The target was a DUF1871 family protein from Anaerococcus.

Target sequence: MKIDNIIKEWDPYSLFPFAPKDEYNAEINQIKSFIKKEKDIDNLAKYLESIFDVDFIYDENKKNFLEIAKELV

Starting antibody Fv, numbered sequentially along each chain: VH: EVQLVQSGAEVKKPGSSVKVSCKASGYTLRPYIYSWVRQAPGQGLEWMGEILTIMGRAYYAQKFQGRVTITADESTSTAYMELSSLRSEDTAVYYCARLDLAEDKVYYWGQGTLVTVSS VL: NFMLTQPHSVSESPGKTVTISCTRSSGSISEEPLQWYQQRPGSAPTTVIYRGSNRPSGVPDRFSGSIDSSSNSASLTISGLKTEDEADYYCQSHDSDDYYVVFGGGTKLTVL

Predicted complex (target, then binder):
């Protein structure tokens, strides 16, 4: 629930409210699995950059991967 | 402004399929929603489904589930709607509408494609 | 599923103001984006209001939209009516939980 809410509120692709609320479920599940084995914030931020396509993050303020990683742990 | 140009009018027999195209002017793939809406003669607007191009995922109205397929070809900036098992009540004007998730989030509509289903 | 209910028709004289209502049967109208479309006879729809109250570029400021959470309804208001405003008007919203899109039944505006 906390991870789900953080990712949905972040909304890196600016999908909401024009897409189903479950559009990020695959990425959320990947993040949940990663956090089980890795707690380092810098490594999590790099992981977020690997699973979200930066070229589709058109709001520059949403390229804040380190800040999101801090919220997730 | 974006311009959406749809394929030309079609006359189809019952039981056949139709595939309508919707080509966007301009460039490069972006996070678009392509929505398909039809209007039977003298009737209102009816949502059929949509595709989110960045996710490659389509969503369909329950009424059309199993008969409609919505796709997009990113290399040609073209969306498609295919409706199968056509019946006379499928006679309608078929519209595409596009929303750019990275921009103003306004739907821009194509000119419509008349599909007539008759024996 | 929910419904969006609009009056079948409205009429008013040139220069006057008309309001077209759109009432949502279930779920909150204010929590989902609501659009208004104008469709002139023989033409494709065009967006005149998006996300409740915003006008796209090129839409005259005499078109305005509002949301009333207490009545669970939206309104399209057209002031300074012109004969070119004679058209069908549709509201549209959606449900993001189960994801589907709903149009209102449409309102025919006659400018007398």
């Amino acid at each position: 629930m906390k991870i789900d809410n953080i990712i949905k509120e972040w909304d890196p692709y600016s999908l909401f409210p024009f897409a189903p609320k479950d559009e990020y479920n695959a990425e959320i599940n990947q993040i949940k699995s990663f956090i089980k084995k890795e707690k380092d914030i810098d490594n999590l931020a790099k992981y977020l950059e690997s699973i979200f396509d930066v070229d589709f993050i058109y709001d520059e303020n949403k390229k804040n991967f380190l800040e999101i990683a801090k919220e997730l742990v | 402004e974006v311009q959406l140009v749809q394929s030309g009018a079609e006359v189809k027999k019952p039981g056949s399929s139709v595939k309508v195209s919707c080509k966007a002017s301009g460039y490069t793939l972006r996070p678009y929603i392509y929505s398909w809406v039809r209007q039977a003669p003298g009737q209102g607007l009816e949502w059929m489904g949509e595709i989110l191009t960045i996710m490659g995922r389509a969503y369909y109205a329950q009424k059309f589930q199993g008969r409609v397929t919505i796709t997009a070809d990113e290399s040609t900036s073209t969306a498609y709607m295919e409706l199968s098992s056509l019946r006379s009540e499928d006679t309608a004007v078929y519209y595409c509408a596009r929303l750019d998730l990275a921009e103003d989030k306004v739907y821009y509509w194509g000119q419509g494609t008349l599909v007539t289903v008759s024996s | 599923n929910f419904m969006l209910t609009q009056p079948h028709s409205v009429s008013e004289s040139p220069g006057k103001t008309v309001t077209i209502s759109c009432t949502r049967s279930s779920g909150s109208i204010s929590e989902e984006p609501l659009q208004w479309y104008q469709q002139r006879p023989g033409s494709a729809p065009t967006t005149v209001i998006y996300r409740g109250s915003n006008r796209p570029s090129g839409v005259p400021d005499r078109f305005s939209g509002s949301i009333d959470s207490s009545s669970n309804s939206a309104s399209l208001t057209i002031s300074g009516l012109k004969t070119e405003d004679e058209a069908d008007y549709y509201c549209q919203s959606h449900d993001s939980d189960d994801y589907y899109v709903v149009f209102g039944g449409g309102t025919k505006l006659t400018v007398l």

Every structure and effect described here was computed rather than measured, and rests on a model's assessment of the predicted interface.

The first trial combined heavy-chain T28->S/P31->E/R57->T with light-chain S96->T, and predicted binding was essentially unchanged. Heavy-chain T57 replaced a salt bridge to target E23 with a hydrogen bond, heavy-chain E31 reached target F56 as well as Y58, and heavy-chain position 28 had no lasting contact. Light-chain T96 kept the backbone hydrogen bond to target K21. The salt bridge was perhaps dispensable, although gains elsewhere could have masked its loss.

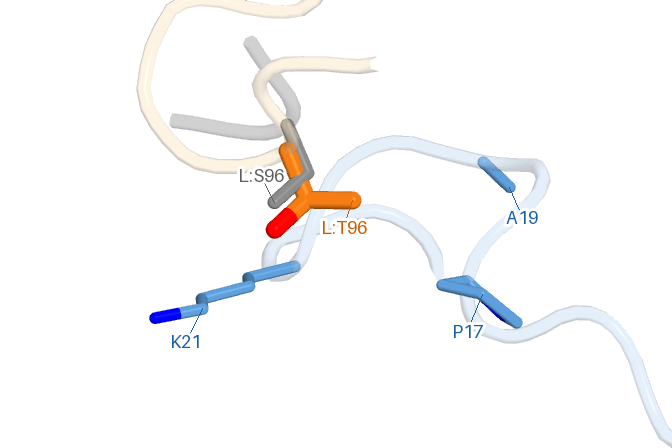
Light-chain S96->T near target P17, A19 and K21, with the old side chain gray, the new one orange and target residues blue. In every panel, a dashed line is a polar contact in that particular model; a bond that most other predictions lack is treated as absent in the text.

Heavy-chain P31->D/I54->V with light-chain P33->L also left the modelled interaction about as strong as at the start. The smaller heavy-chain V54 still lay against target Y13 and F56, whereas heavy-chain D31 only grazed that aromatic patch. Light-chain L33 retained target P17 but lost F18. New contacts, including heavy-chain R30 against target F56, may have compensated.

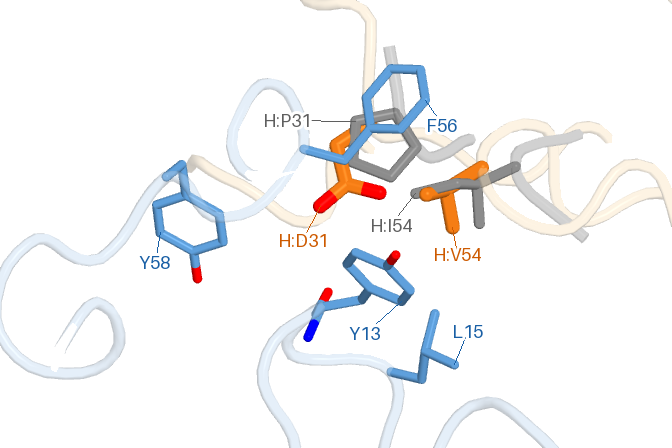
Heavy-chain P31->D/I54->V near target Y13, L15, F56 and Y58.

In the third trial, heavy-chain K105->N and light-chain P33->V made no appreciable difference to predicted binding. The asparagine rested against target F18 as the lysine had, suggesting that this contact did not require a charge. The valine touched target P17 but no longer F18. None of the substitutions up to this point was kept.

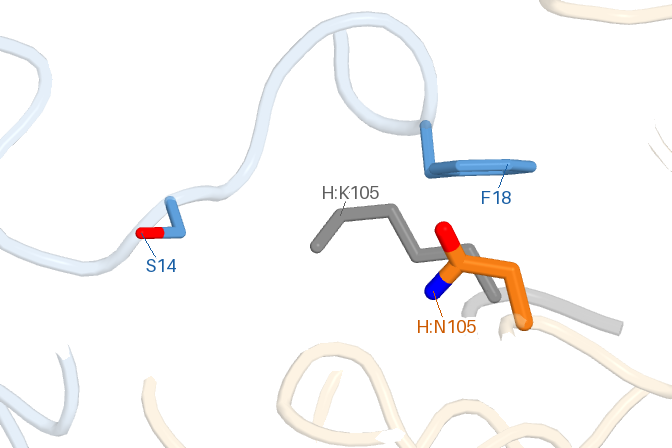
Heavy-chain K105->N beside target S14 and F18.

Heavy-chain I33->D/L99->P with light-chain D97->Y gave a far poorer predicted binder than the starting design. The variant could not be placed reliably on the target, so only the old contacts offered an explanation. Heavy-chain I33 and L99 had both pressed against target F18, and light-chain D97 had formed a salt bridge with target K21. A charge beside the phenyl ring, a proline in CDR-H3 and the loss of the ion pair could each have contributed.

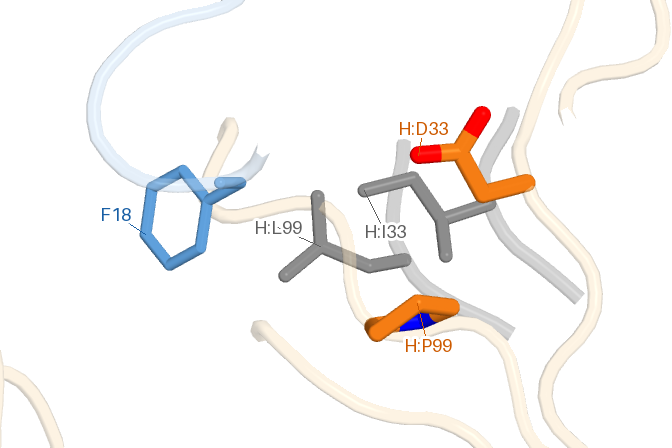
Heavy-chain I33->D/L99->P around target F18, superimposed on the earlier design's pose.

With heavy-chain M55->K and light-chain S96->Q, the antibody was predicted to bind more tightly. In CDR-H2, K55 gave up the methionine's contact with target Y13 but formed salt bridges with the helical target residues E23 and E27, plus a hydrogen bond to the E23 backbone. In CDR-L3, the longer Q96 exchanged a backbone hydrogen bond with target K21 for bonds to the backbone of P17 and A19. Either charge complementarity or the glutamine's reach could explain the gain, and this became the best design so far.

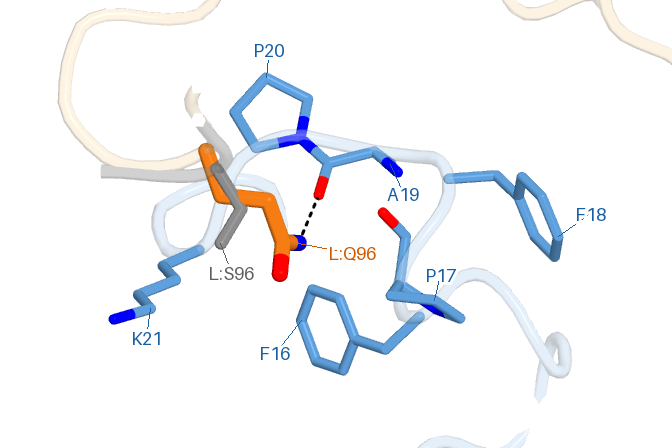
Light-chain S96->Q alongside target residues F16 to K21.

Heavy-chain K55->N/R57->Y, made on that new background, was predicted to impair binding. Heavy-chain K55 and R57 had between them formed salt bridges with target D22, E23 and E27. The asparagine offered only a hydrogen bond to E23, which the tyrosine scarcely reached. Removing both positive charges probably left this acidic patch poorly matched.

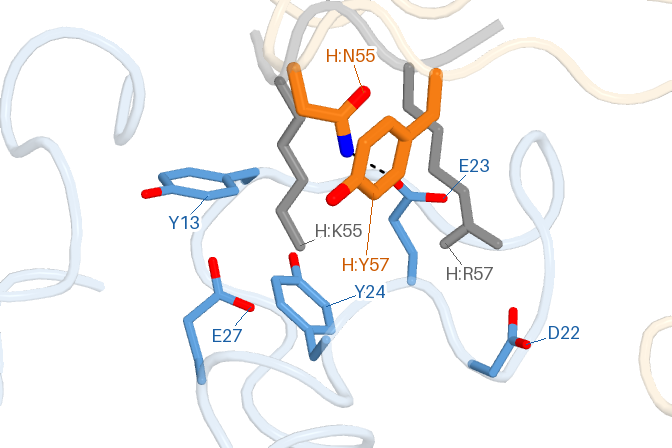
Heavy-chain K55->N/R57->Y near target Y13, D22, E23, Y24 and E27.

The seventh trial introduced heavy-chain P31->R/R57->T and light-chain H94->Q, and the modelled interaction became stronger. Heavy-chain R31 lay against target Y58 as the proline had, and light-chain Q94 preserved the hydrogen bond to the backbone of target P17. Heavy-chain T57 traded salt bridges with target D22 and E23 for a hydrogen bond and close contact with E23. These contacts did not readily explain the gain, but all three substitutions were carried forward.

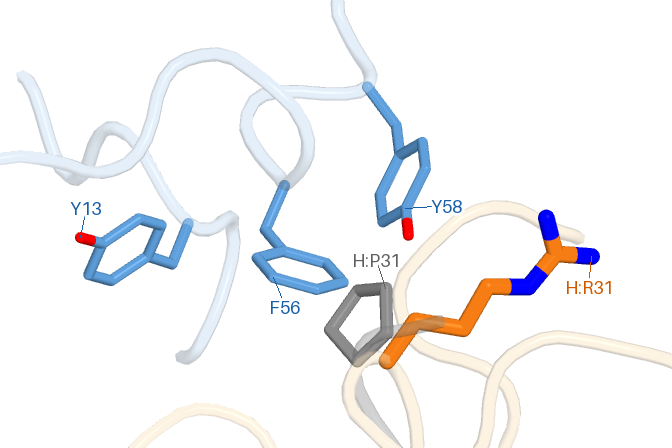
Heavy-chain P31->R near target Y13, F56 and Y58.

Heavy-chain R30->K with light-chain P33->G was predicted to improve binding greatly. Heavy-chain residue 30 shifted from target F56 to Y58, while the glycine in CDR-L1 largely withdrew from target P17 and F18. Light-chain Q94 gained contact with target F18 but lost its hydrogen bond to P17. The glycine may have let neighbouring loops settle differently, although the contacts did not account for so large an effect. Both substitutions entered the best design so far.

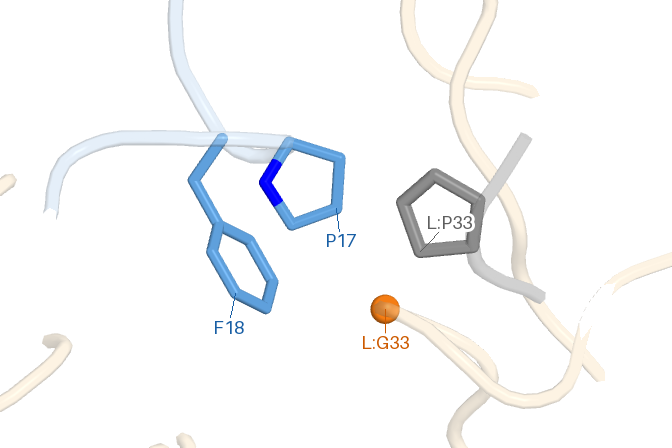
Light-chain P33->G beside target P17 and F18.

After heavy-chain E50->D and light-chain Q96->Y, the modelled interaction was much weaker. The tyrosine lay against target P17 and F18, but lacked the glutamine's hydrogen bond to the A19 backbone and its contacts with F16 and K21. Heavy-chain E50 had only brushed target F18 and A19, and the shorter aspartate made no persistent contact. The lost hydrogen bond was a plausible cause, though the two substitutions were not separated.

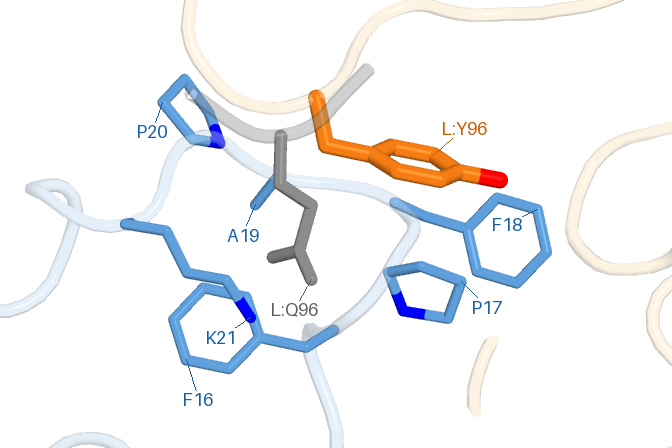
Light-chain Q96->Y alongside target residues F16 to K21.

Light-chain Q35->W/Y99->S produced a much poorer predicted binder. Y99 in CDR-L3 had covered target F18, A19 and P20 while hydrogen bonding to the F18 backbone, whereas serine reached only P20. Light-chain W35 made fuller contact with target F18, but this apparently could not replace what the tyrosine had supplied.

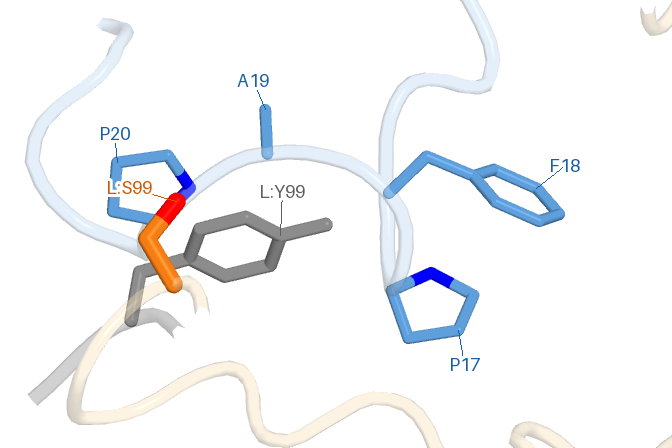
Light-chain Y99->S beside target P17, F18, A19 and P20.

The eleventh trial joined heavy-chain K105->G to light-chain S30->A/L34->V/D98->E, and the variant was predicted to bind more weakly. Heavy-chain K105 had lain along target S14 and F18 and hydrogen bonded to the S14 backbone, while glycine retained only a glancing contact with F18. None of the three light-chain positions engaged the target consistently before or after. The missing lysine was therefore the likeliest cause, although indirect effects remained possible.

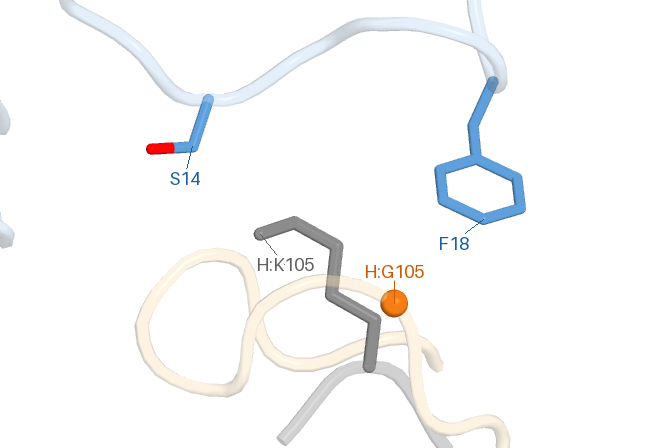
Heavy-chain K105->G beside target S14 and F18.

Heavy-chain R31->W with light-chain Q96->M weakened the modelled interaction. The tryptophan met target F56 and Y58 without the backbone hydrogen bond that had linked the arginine to Y58. The methionine preserved contacts with target F16, P17 and K21 but lost the bond to the A19 backbone, and heavy-chain T57 disengaged from target E23. Nonpolar contact thus seemed an inadequate replacement for these polar interactions.

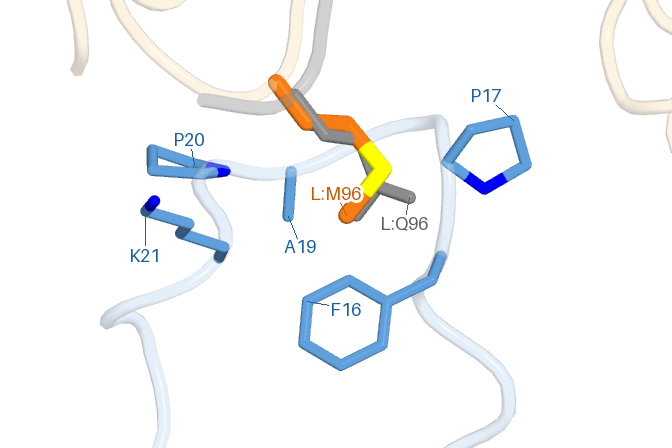
Light-chain Q96->M near target F16, P17, A19, P20 and K21.

Heavy-chain A102->L and light-chain Y99->M were together predicted to impair binding severely. The leucine touched target Y58 as the alanine had, though neighbouring heavy-chain L101 lost that contact. The methionine still covered target A19 and P20, but neither lay against F18 nor bonded to its backbone. This again suggested a need for the tyrosine, without excluding a cost from the bulkier CDR-H3.

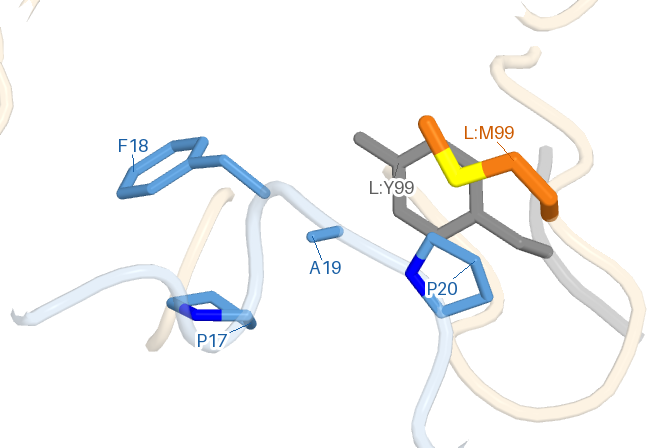
Light-chain Y99->M beside target P17, F18, A19 and P20.

The variant carrying heavy-chain R31->T/Y107->H and light-chain Y99->F was predicted to bind far more weakly. Phenylalanine preserved the contacts with target F18, A19 and P20 but, lacking a hydroxyl, lost the hydrogen bond to the F18 backbone. Heavy-chain T31 lost the bond to target Y58 and most contact with F56, while heavy-chain H107 stayed against target F18. The missing bond to F18 was common to all three replacements of light-chain Y99, which implicated the hydroxyl, although none was made alone.

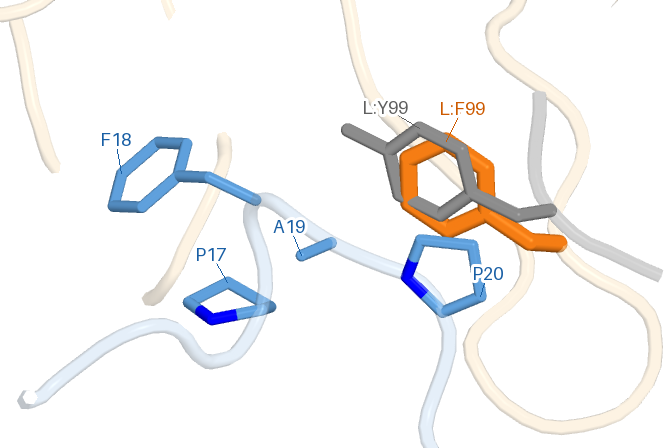
Light-chain Y99->F beside target P17, F18, A19 and P20.

Heavy-chain L29->W/R31->Y/I33->W made the modelled interaction far weaker, and no dependable arrangement of the complex emerged. Previously, heavy-chain L29 had skimmed target F56, heavy-chain R31 had engaged target F56 and Y58, and heavy-chain I33 had abutted target F18. Three large aromatic side chains may have crowded the interface or distorted CDR-H1.

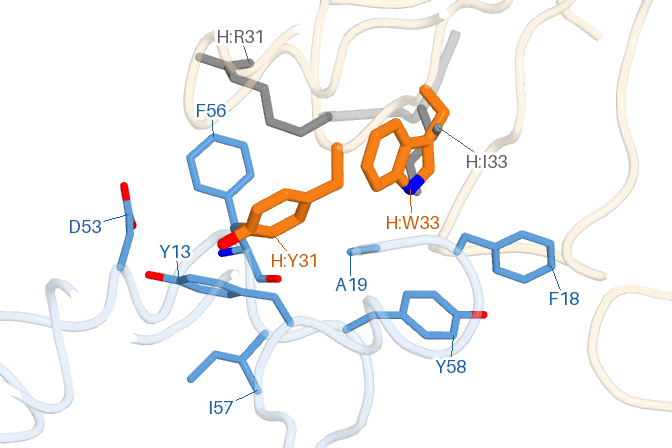
Heavy-chain R31->Y/I33->W near target Y13, F18, A19, D53, F56, I57 and Y58.

Pairing heavy-chain L52->T with light-chain Q96->Y yielded a far poorer predicted binder. The leucine had fitted against target L15 and E23, which the shorter threonine hardly reached. The tyrosine this time kept the contacts with target F16, P17 and K21, but again lacked the hydrogen bond to the A19 backbone. Both losses may have mattered, and the design from the eighth trial remained the best so far.

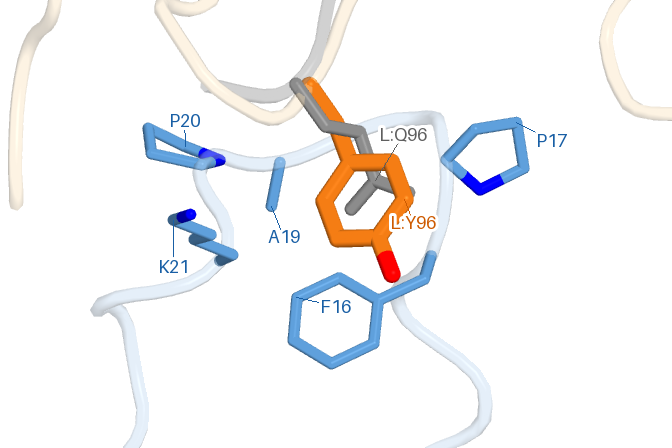
Light-chain Q96->Y near target F16, P17, A19, P20 and K21.

Heavy-chain T53->P/K55->M/Y59->H with light-chain G33->P was predicted to improve binding, and all four substitutions were kept. Heavy-chain M55 exchanged the salt bridges to target E23 and E27 for broad contact with Y13, L15, E23 and Y24. Heavy-chain H59 still touched target P20 and hydrogen bonded to E23, and light-chain P33 closed back onto target P17 and F18. Heavy-chain P53, like the threonine, stayed clear of the target but may have stiffened CDR-H2. Because the methionine and the light-chain proline restored starting residues, the earlier gains may have come from the accompanying substitutions or depended on context.

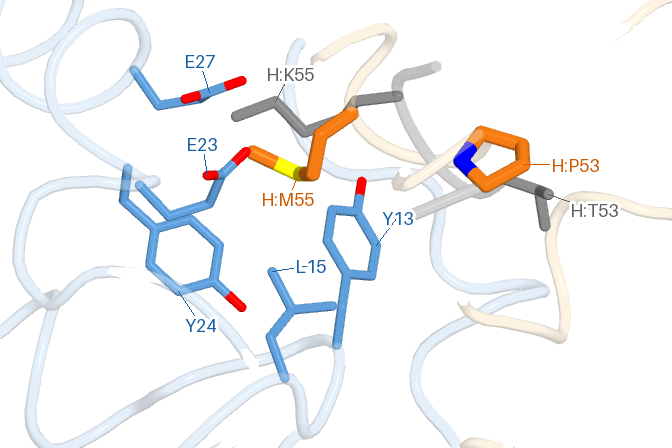
Heavy-chain T53->P/K55->M near target Y13, L15, E23, Y24 and E27.

This variant was the best overall, with a confidently modelled interface, and was predicted to bind far more tightly than the starting design. Its net substitutions were heavy-chain R30->K/P31->R/T53->P/R57->T/Y59->H and light-chain H94->Q/S96->Q.

Final sequence: VH: EVQLVQSGAEVKKPGSSVKVSCKASGYTLKRYIYSWVRQAPGQGLEWMGEILPIMGTAHYAQKFQGRVTITADESTSTAYMELSSLRSEDTAVYYCARLDLAEDKVYYWGQGTLVTVSS VL: NFMLTQPHSVSESPGKTVTISCTRSSGSISEEPLQWYQQRPGSAPTTVIYRGSNRPSGVPDRFSGSIDSSSNSASLTISGLKTEDEADYYCQSQDQDDYYVVFGGGTKLTVL

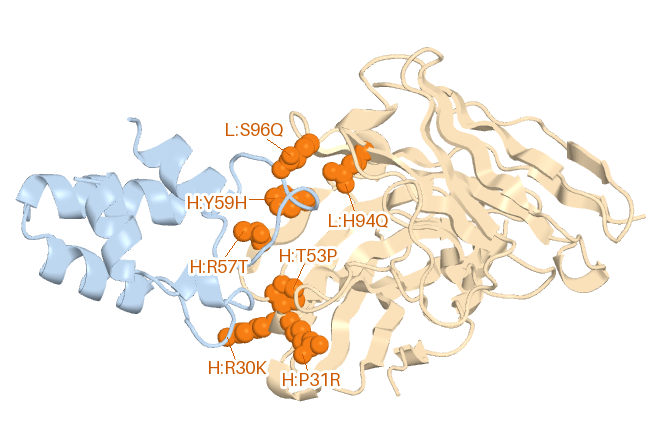
The final complex, with the target pale blue, the antibody pale orange and side chains that differ from the start as orange spheres.

Taken together, the predictions favored a binder that enclosed target F18 and hydrogen bonded to the backbone of its loop. Heavy-chain I33, L99 and K105 and light-chain P33 supplied the surrounding surface, while light-chain Q94, Y99 and Q96 bonded to the backbone of target P17, F18 and A19, respectively. The clearest preferences were for tyrosine at light-chain position 99 and glutamine at 96, with the acidic light-chain D97 nearby to pair with target K21.

Around target Y13, L15 and E23, the favored arrangement combined hydrophobic side chains at heavy-chain positions 52 and 54, a long methionine or lysine at 55, and hydrogen-bonding groups at 57 and 59. Salt bridges to the acidic patch were not required. Target F56 and Y58 were met by heavy-chain T28, the long K30 and R31, and the nonpolar L101 and A102.

The predictions disfavored variants that removed the light-chain hydrogen bonds to target F18 or A19, put a charge or bulky ring at heavy-chain position 33 or proline at 99, shortened heavy-chain L52, or reduced heavy-chain K105 to glycine. Since every trial changed several residues, each of these preferences remained an inference from combined substitutions.